Target, a plasmid-related protein: MRKKDHKMALRYDALQDYCDDPARTGDVQVILYAHYWKGFALAVLDGTTEHPVMDDKGRPYRFRTVEMALAELANISYLSDRIIIDRRMWWP

Starting nanobody, numbered sequentially along the chain: QLQLVESGGGLVQAGGSLRLSCTASGSTAIMGWFRQGPGKEREFVAVIYTDDGSMYYVDSVKGRFTISRDNAKNTLYLQMNSLKSEDTAVYYCAAAEDAFDLFNYWGKGTRVTVSS

This is the structural model for those sequences.
């Protein structure tokens, strides 16, 4: 069985509206997938459902550094204050 | 289930060249080459990202090795030039189906031996 379901991919410009949905219970969790050469790909976890976040060209939304991710995500309300960094692809 | 089959390994003298091939049975978002030398842990060699074609290399092979992909044949290549004895290893093809996945698929490897 696949570990993630990409059927519910989100565009970055729709992420705020997704997080604002009053029907949701609990915080939206941020996962940054660390890829050594490409930086940090953004996904969000809502309960047990993981949503990859895409740019306006349908590519993974990425940050060059964790500091850039923190600065940019600070503009999105209702994200959890704790961020998961998955480093399994972080290797030269 | 995605299958990866490497070929092209062999014995070559230092300074020589080899080209490795890896054919994938399905679509991939990320493909790469890893190697494991005698008595060493497996190490990264090169990677190519399907979405934008970007390519990255470990420092010890930059300028000598070139990763490339033939999308029509679903085949990954590693052109290895100016080979050194330290390049002696079993070379493995690896792939991720999705840009958010790990390298979950691995070939069985092809042996490269560089002699002086």
């Amino acid at each position: 069985m696949r570990k993630k379901d990409h059927k519910m991919a989100l565009r970055y410009d729709a992420l705020q509206d997704y997080c604002d949905d009053p029907a949701r219970t609990g915080d939206v969790q941020v996962i940054l997938y660390a890829h050594y050469w490409k930086g940090f790909a953004l996904a969000v976890l809502d309960g047990t459902t993981e949503h990859p976040v895409m740019d306006d060209k349908g590519r993974p939304y990425r940050f060059r550094t964790v500091e850039m991710a923190l600065a940019e995500l600070a503009n999105i309300s209702y994200l959890s204050d704790r961020i998961i960094i998955d480093r399994r692809m972080w290797w030269p | 289930q995605l299958q990866l089959v490497e070929s092209g390994g062999g014995l070559v003298q230092a300074g020589g060249s080899l080209r490795l091939s890896c054919t994938a049975s399905g679509s991939t978002a990320i493909m790469g080459w890893f190697r494991q030398g005698p008595g060493k842990e497996r190490e990264f060699v090169a990677v190519i990202y399907t979405d934008d074609g970007s390519m990255y290399y470990v420092d010890s092979v930059k300028g000598r090795f070139t990763i490339s992909r033939d999308n029509a044949k679903n085949t990954l290549y590693l052109q290895m030039n100016s080979l050194k004895s330290e390049d002696t290893a079993v070379y493995y093809c690896a792939a991720a189906e999705d840009a958010f996945d790990l390298f979950n698929y691995w070939g069985k490897g092809t042996r490269v031996t560089v002699s002086s």

All structures and effects on binding described here were computed by a predictive model, and none was measured.

## Step 1: Y56->F

The binder's Y56, at the far edge of CDR2, lay against target W37 and K38. Replacing it with phenylalanine left computed binding about the same, so the starting design remained the running best. F56 kept both contacts, suggesting that the tyrosine hydroxyl added little.

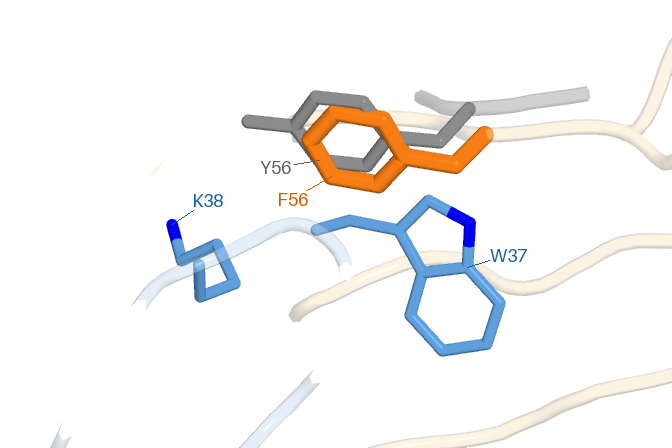
Y56->F beside target W37 and K38, with the old side chain gray, the new one orange and target residues blue. Each close-up shows one of several predicted models, with close polar atoms joined by dashes; some don't hold up in repeat predictions, and the text doesn't count them.

## Step 2: Y49->F

This replacement removed the hydroxyl from Y49, a CDR2 residue resting on target K38. Computed binding held steady, and the change was not kept. F49 touched target W37 as well as K38, and binder D51 gained a salt bridge to K38, but these additions brought no evident benefit.

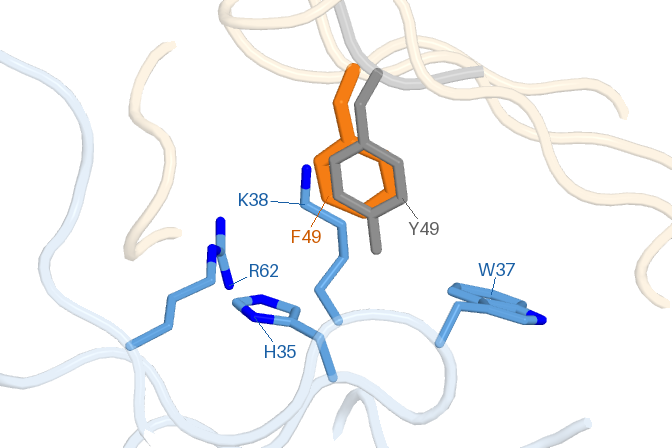
Y49->F with target H35, W37, K38 and R62.

## Step 3: I30->N

In CDR1, I30 only grazed target H35 and M89. With polar asparagine in its place, computed binding hardly moved, and isoleucine stayed. N30 had no lasting contact with the target, so the original light touch was probably worth little.

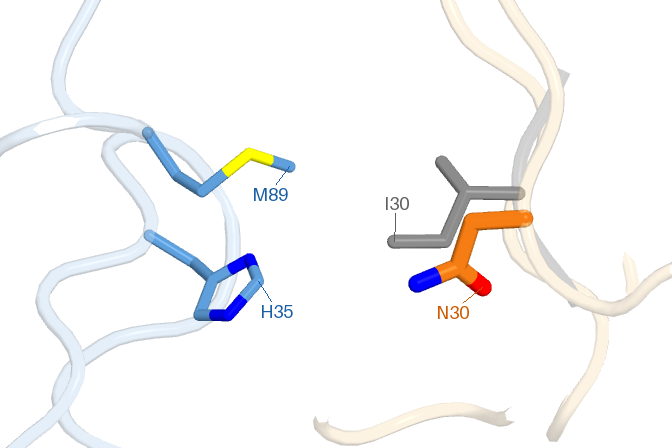
I30->N near target H35 and M89.

## Step 4: A99->I

The small A99 in CDR3 sat just within reach of target H35, P60 and R62. Enlarging it to isoleucine made no real difference to computed binding, and the running best stood. I99 leaned on target P60 and made a backbone hydrogen bond to H35, while binder F100 lost contact with target M54. Extra hydrophobic bulk apparently offered no net gain here.

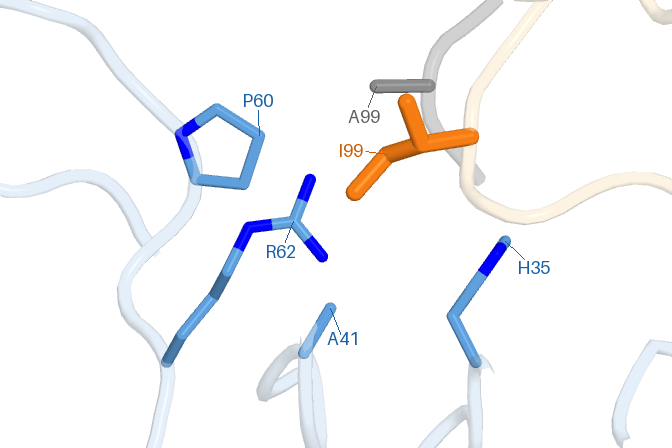
A99->I with target H35, A41, P60 and R62.

## Step 5: D98->S

The neighbouring binder residue, D98, brushed target H6 and was changed to serine. Computed binding went up, and this variant became the running best. S98 made no consistent target contact, although binder D51 gained a salt bridge to target R62. Removing a charge may have affected how the loop settled, but the local contacts did not explain the gain.

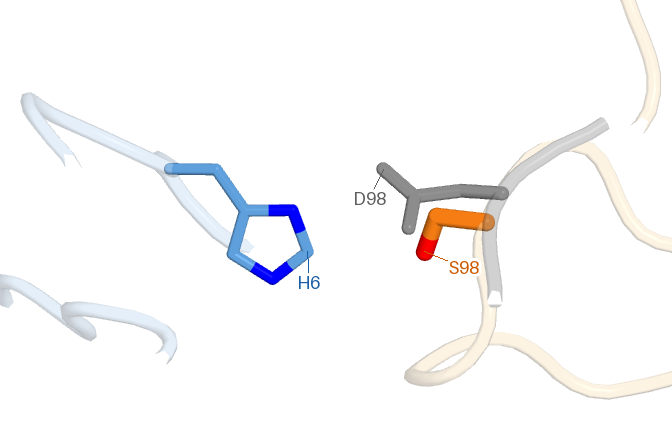
D98->S near target H6.

## Step 6: I30->L

Binder I30, still at the fringe of target H35 and M89, was exchanged for its isomer leucine. Computed binding was essentially unchanged, and the replacement was dropped. L30 skimmed the same two residues. As with asparagine, the position seemed too loosely engaged for its side chain to matter much.

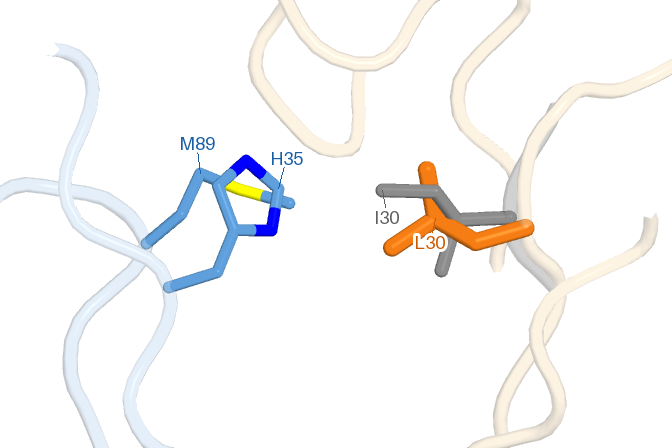
I30->L near target H35 and M89.

## Step 7: F100->G

The ring of F100 in CDR3 nestled among target Y33, A41, A43, P52 and P60, a hydrophobic patch formed largely by strands. Glycine removed that side chain entirely. Computed binding fell sharply, and F100 was retained. The model could not place this variant on the target with confidence, so no new contacts could be read. The ring had probably served as an anchor, and glycine may also have loosened the loop.

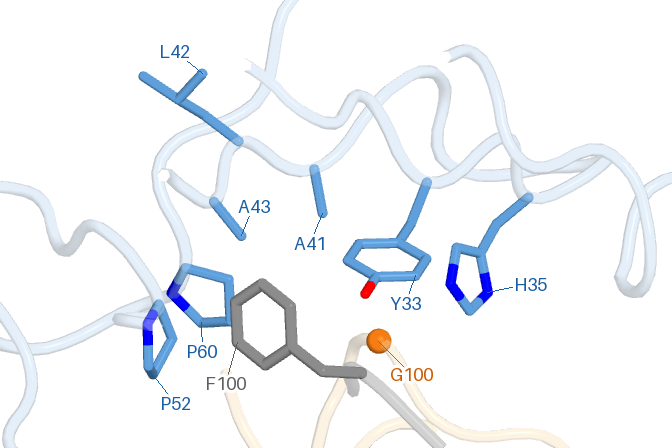
F100->G with target Y33, H35, A41, L42, A43, P52 and P60.

## Step 8: Y56->N

Binder Y56, whose ring spanned target W37 and K38, became asparagine. Computed binding went down, so tyrosine stayed. N56 still reached W37 but no longer met K38. A short polar amide was likely a poor partner for the nonpolar surface of a tryptophan ring and a lysine's carbon chain.

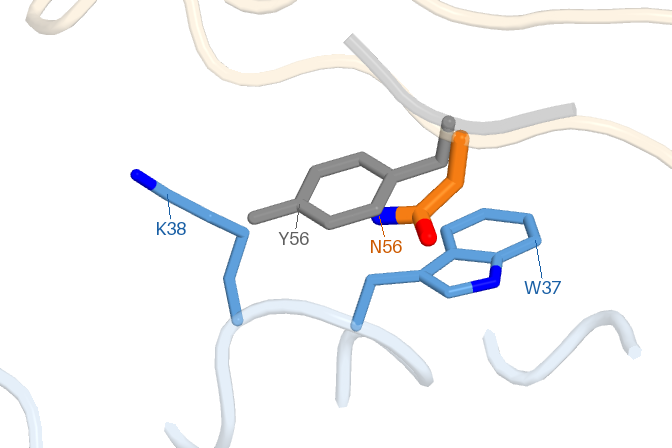
Y56->N beside target W37 and K38.

## Step 9: F100->V

Valine, small and branched, replaced binder F100 in the patch of target Y33, A41, A43, P52 and P60. The result was a drop in computed binding, and the running best was unaltered. V100 touched only Y33. Hydrophobic character alone seemed insufficient without the reach and shape of the ring.

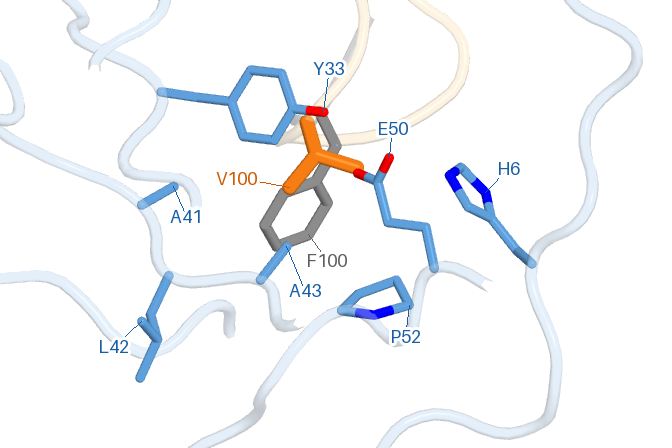
F100->V with target H6, Y33, A41, L42, A43, E50 and P52.

## Step 10: L102->S

Further along CDR3, L102 lay against the target loop residues R88 and M89. When it became serine, computed binding rose greatly, and the running best now carried both S98 and S102.

S102 kept both contacts and added a hydrogen bond to R88. Elsewhere, binder I30 settled onto target M89 and binder Y49 formed a hydrogen bond to target H35, while the salt bridge from binder D51 to target R62 disappeared. Shedding the bulky leucine may have let the surfaces fit more closely. The serine's hydrogen bond could have helped, but this step did not separate its effect from that of size.

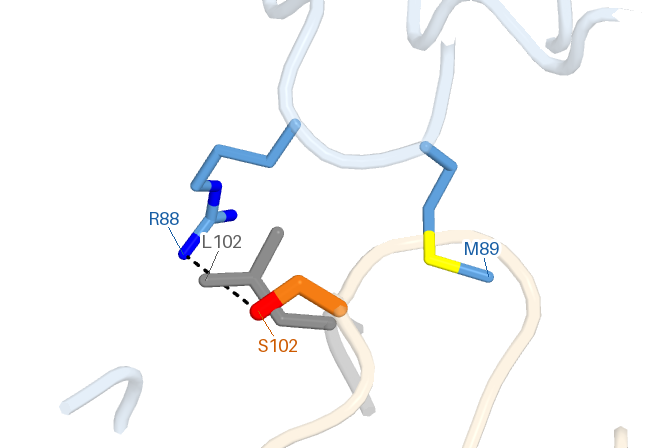
L102->S beside target R88 and M89.

## Step 11: F103->K

The next CDR3 residue, F103, pressed on target M89 and W91. Lysine in its place lowered computed binding and was not carried forward. K103 found no stable partner, and binder S102 lost its contact with target M89. Binder I30 and A94 now met target W91, and binder A96 met M89, but this apparently could not make up for exchanging an aromatic ring for a charge beside two nonpolar side chains.

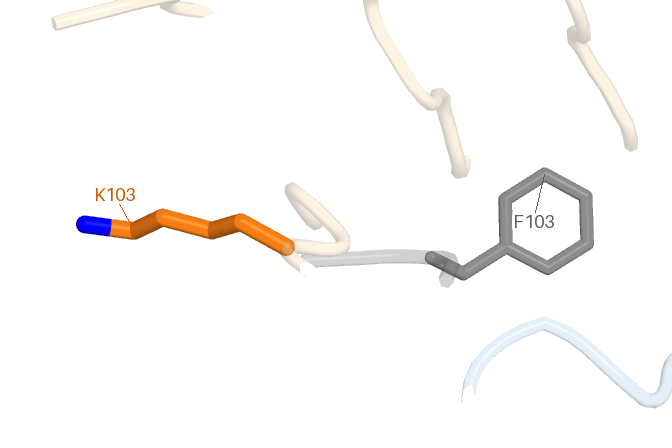
F103->K with the old binder laid onto the new pose and no target residue close enough to be drawn.

## Step 12: Y56->N

Asparagine was tried again at binder Y56, which still touched target W37 and K38, this time with S102 present. Once more computed binding went down, and tyrosine was kept. N56 held only W37, and binder Y49 lost its hydrogen bond to target H35. The same loss in two backgrounds strengthened the inference that this site preferred a nonpolar surface.

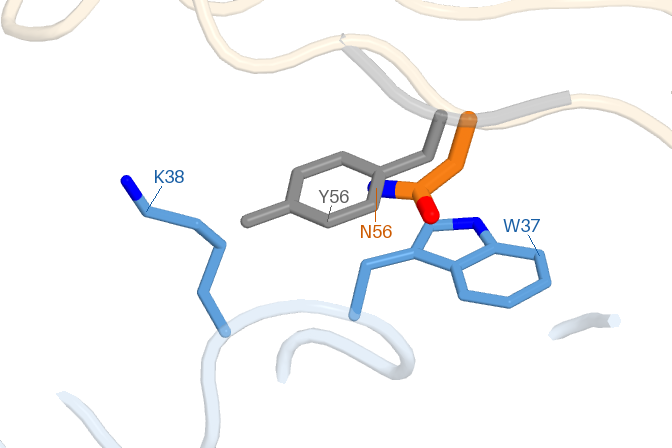
Y56->N in the S102 background, beside target W37 and K38.

## Step 13: D101->Y

D101 in CDR3 rested against target R2 and was replaced by the much larger, uncharged tyrosine. Computed binding dropped steeply, leaving the running best as it was.

Y101 lay on target Y33, E50 and P52 and made a backbone hydrogen bond to H35. Meanwhile binder F100 lost target Y33 and picked up R59, and binder A99 lost its own backbone bond to target H35. The new ring probably competed with F100 for the same patch and shifted the loop. A residue can gain contacts at its neighbours' expense.

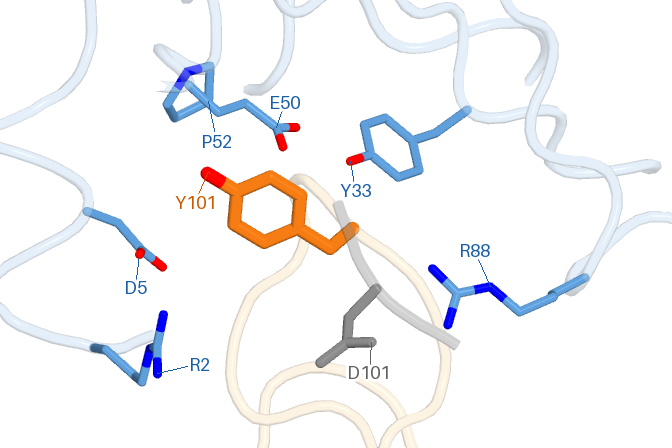
D101->Y with target R2, D5, Y33, E50, P52 and R88.

## Step 14: Y56->V

Valine took the place of binder Y56 against target W37 and K38. Computed binding stayed about level, and the replacement was not adopted. V56 touched target Y36 and W37, and binder F44 moved from target W37 and P92 to Y36. Valine lost K38 just as asparagine had, yet was tolerated, so nonpolar character seemed to matter more here than that particular contact.

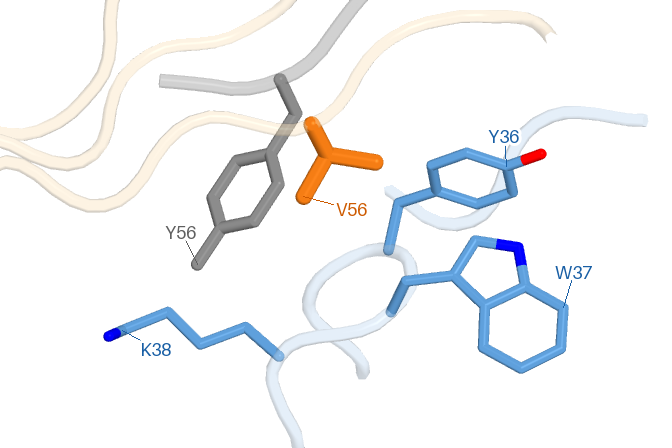
Y56->V with target Y36, W37 and K38.

## Step 15: A99->D

In the running best, binder A99 touched target P60 and made a backbone hydrogen bond to H35. Changing it to aspartate raised computed binding, and D99 joined S98 and S102 in the new running best.

D99 preserved both interactions and added a salt bridge to target R62. Binder D51 also formed salt bridges to target K38 and R62, and binder Y49 leaned on target H35. A negative charge likely suited this basic part of the target in a way that isoleucine's bulk had not.

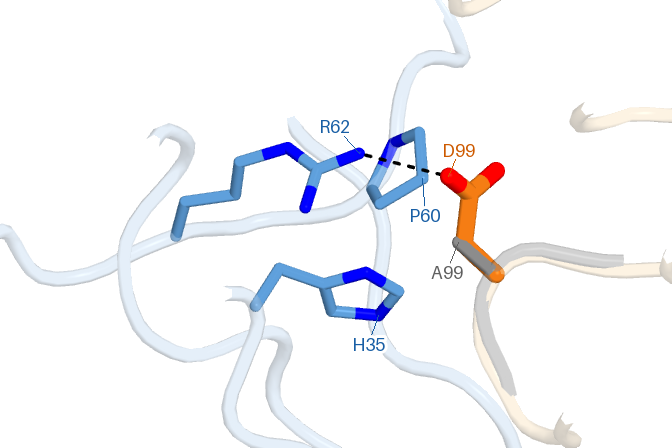
A99->D with target H35, P60 and R62.

## Step 16: Y56->F

With D99 in place, binder Y56 still lay on target W37 and K38, and phenylalanine was tested again. Computed binding showed no appreciable change, so Y56 remained. F56 made the same contacts, again suggesting that the hydroxyl was dispensable.

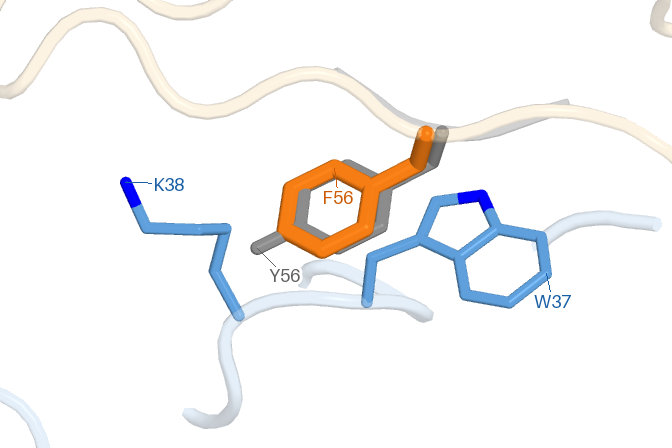
Y56->F in the D99 background, beside target W37 and K38.

## Step 17: F100->I

Binder F100 by now contacted target Y33, A41, L42, A43, P52, M54 and P60. Isoleucine sent computed binding far down and was discarded. I100 retained Y33, A41, P52 and P60 and added target H6 and a backbone hydrogen bond to H35, but missed L42, A43 and M54. Binder D101 also lost a salt bridge to target R88. As with valine, a branched aliphatic group seemed unable to fill the space as a flat ring did.

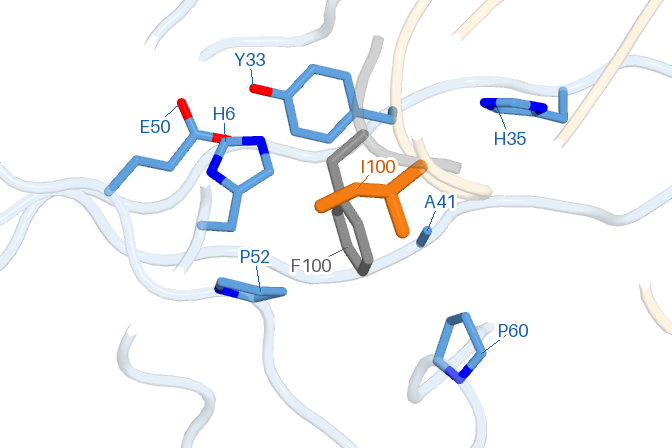
F100->I with target H6, Y33, H35, A41, E50, P52 and P60.

## Step 18: S102->P

Binder S102 touched target R88 and M89 and was hydrogen-bonded to R88. Proline left computed binding roughly where it was, and serine was kept. P102 touched only R88, without the hydrogen bond, and binder D101 lost its salt bridge to that residue. This tolerance suggested that the gain in step 10 owed more to removing leucine than to adding a hydroxyl.

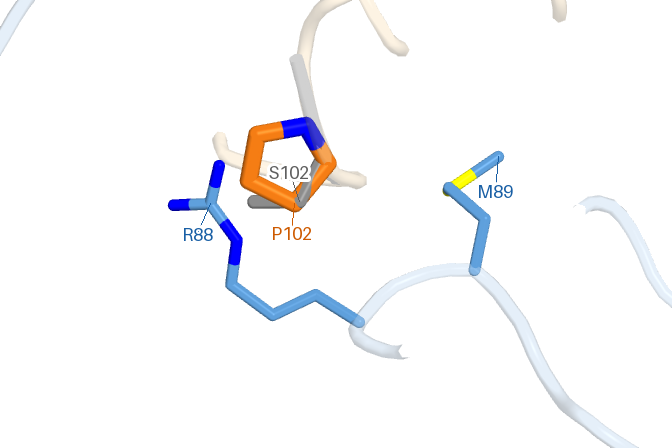
S102->P beside target R88 and M89.

## The overall best design

The best design combined D98->S, A99->D and L102->S. Its computed binding was far above that of the start, and its interface was predicted with confidence.

Final sequence: QLQLVESGGGLVQAGGSLRLSCTASGSTAIMGWFRQGPGKEREFVAVIYTDDGSMYYVDSVKGRFTISRDNAKNTLYLQMNSLKSEDTAVYYCAAAESDFDSFNYWGKGTRVTVSS

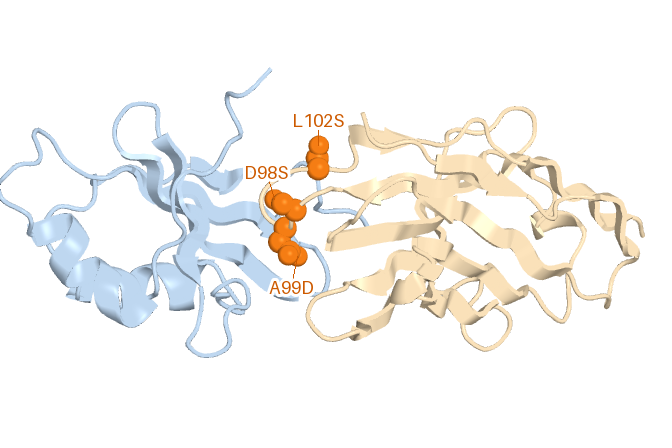
The whole final complex, with the target pale blue, the binder pale orange and the side chains that differ from the start as orange spheres.

## What this target wants from a binder

Above all, the predictions favored phenylalanine at binder position 100, set into the target's hydrophobic patch of Y33, A41, L42, A43, P52, M54 and P60. They also favored F103 against target M89 and W91, and an aromatic or nonpolar side chain at binder position 56 against target W37. Binder F34, F44 and V47 added packing around those two tryptophans, though they were never varied.

Around this core, the preferred design met the target's basic residues with acids: binder D99 with R62, D101 with R88, D52 with K38, and D51 with both K38 and R62. Of these, only positions 99 and 101 were tested. Acid was not favored everywhere, since serine did better at binder position 98. Position 102 suited a compact residue such as serine or proline, while positions 30 and 49 tolerated the replacements tried.

The predictions argued against glycine or branched aliphatic residues at binder position 100, tyrosine beside it at 101, leucine at 102, lysine at 103 and asparagine at 56.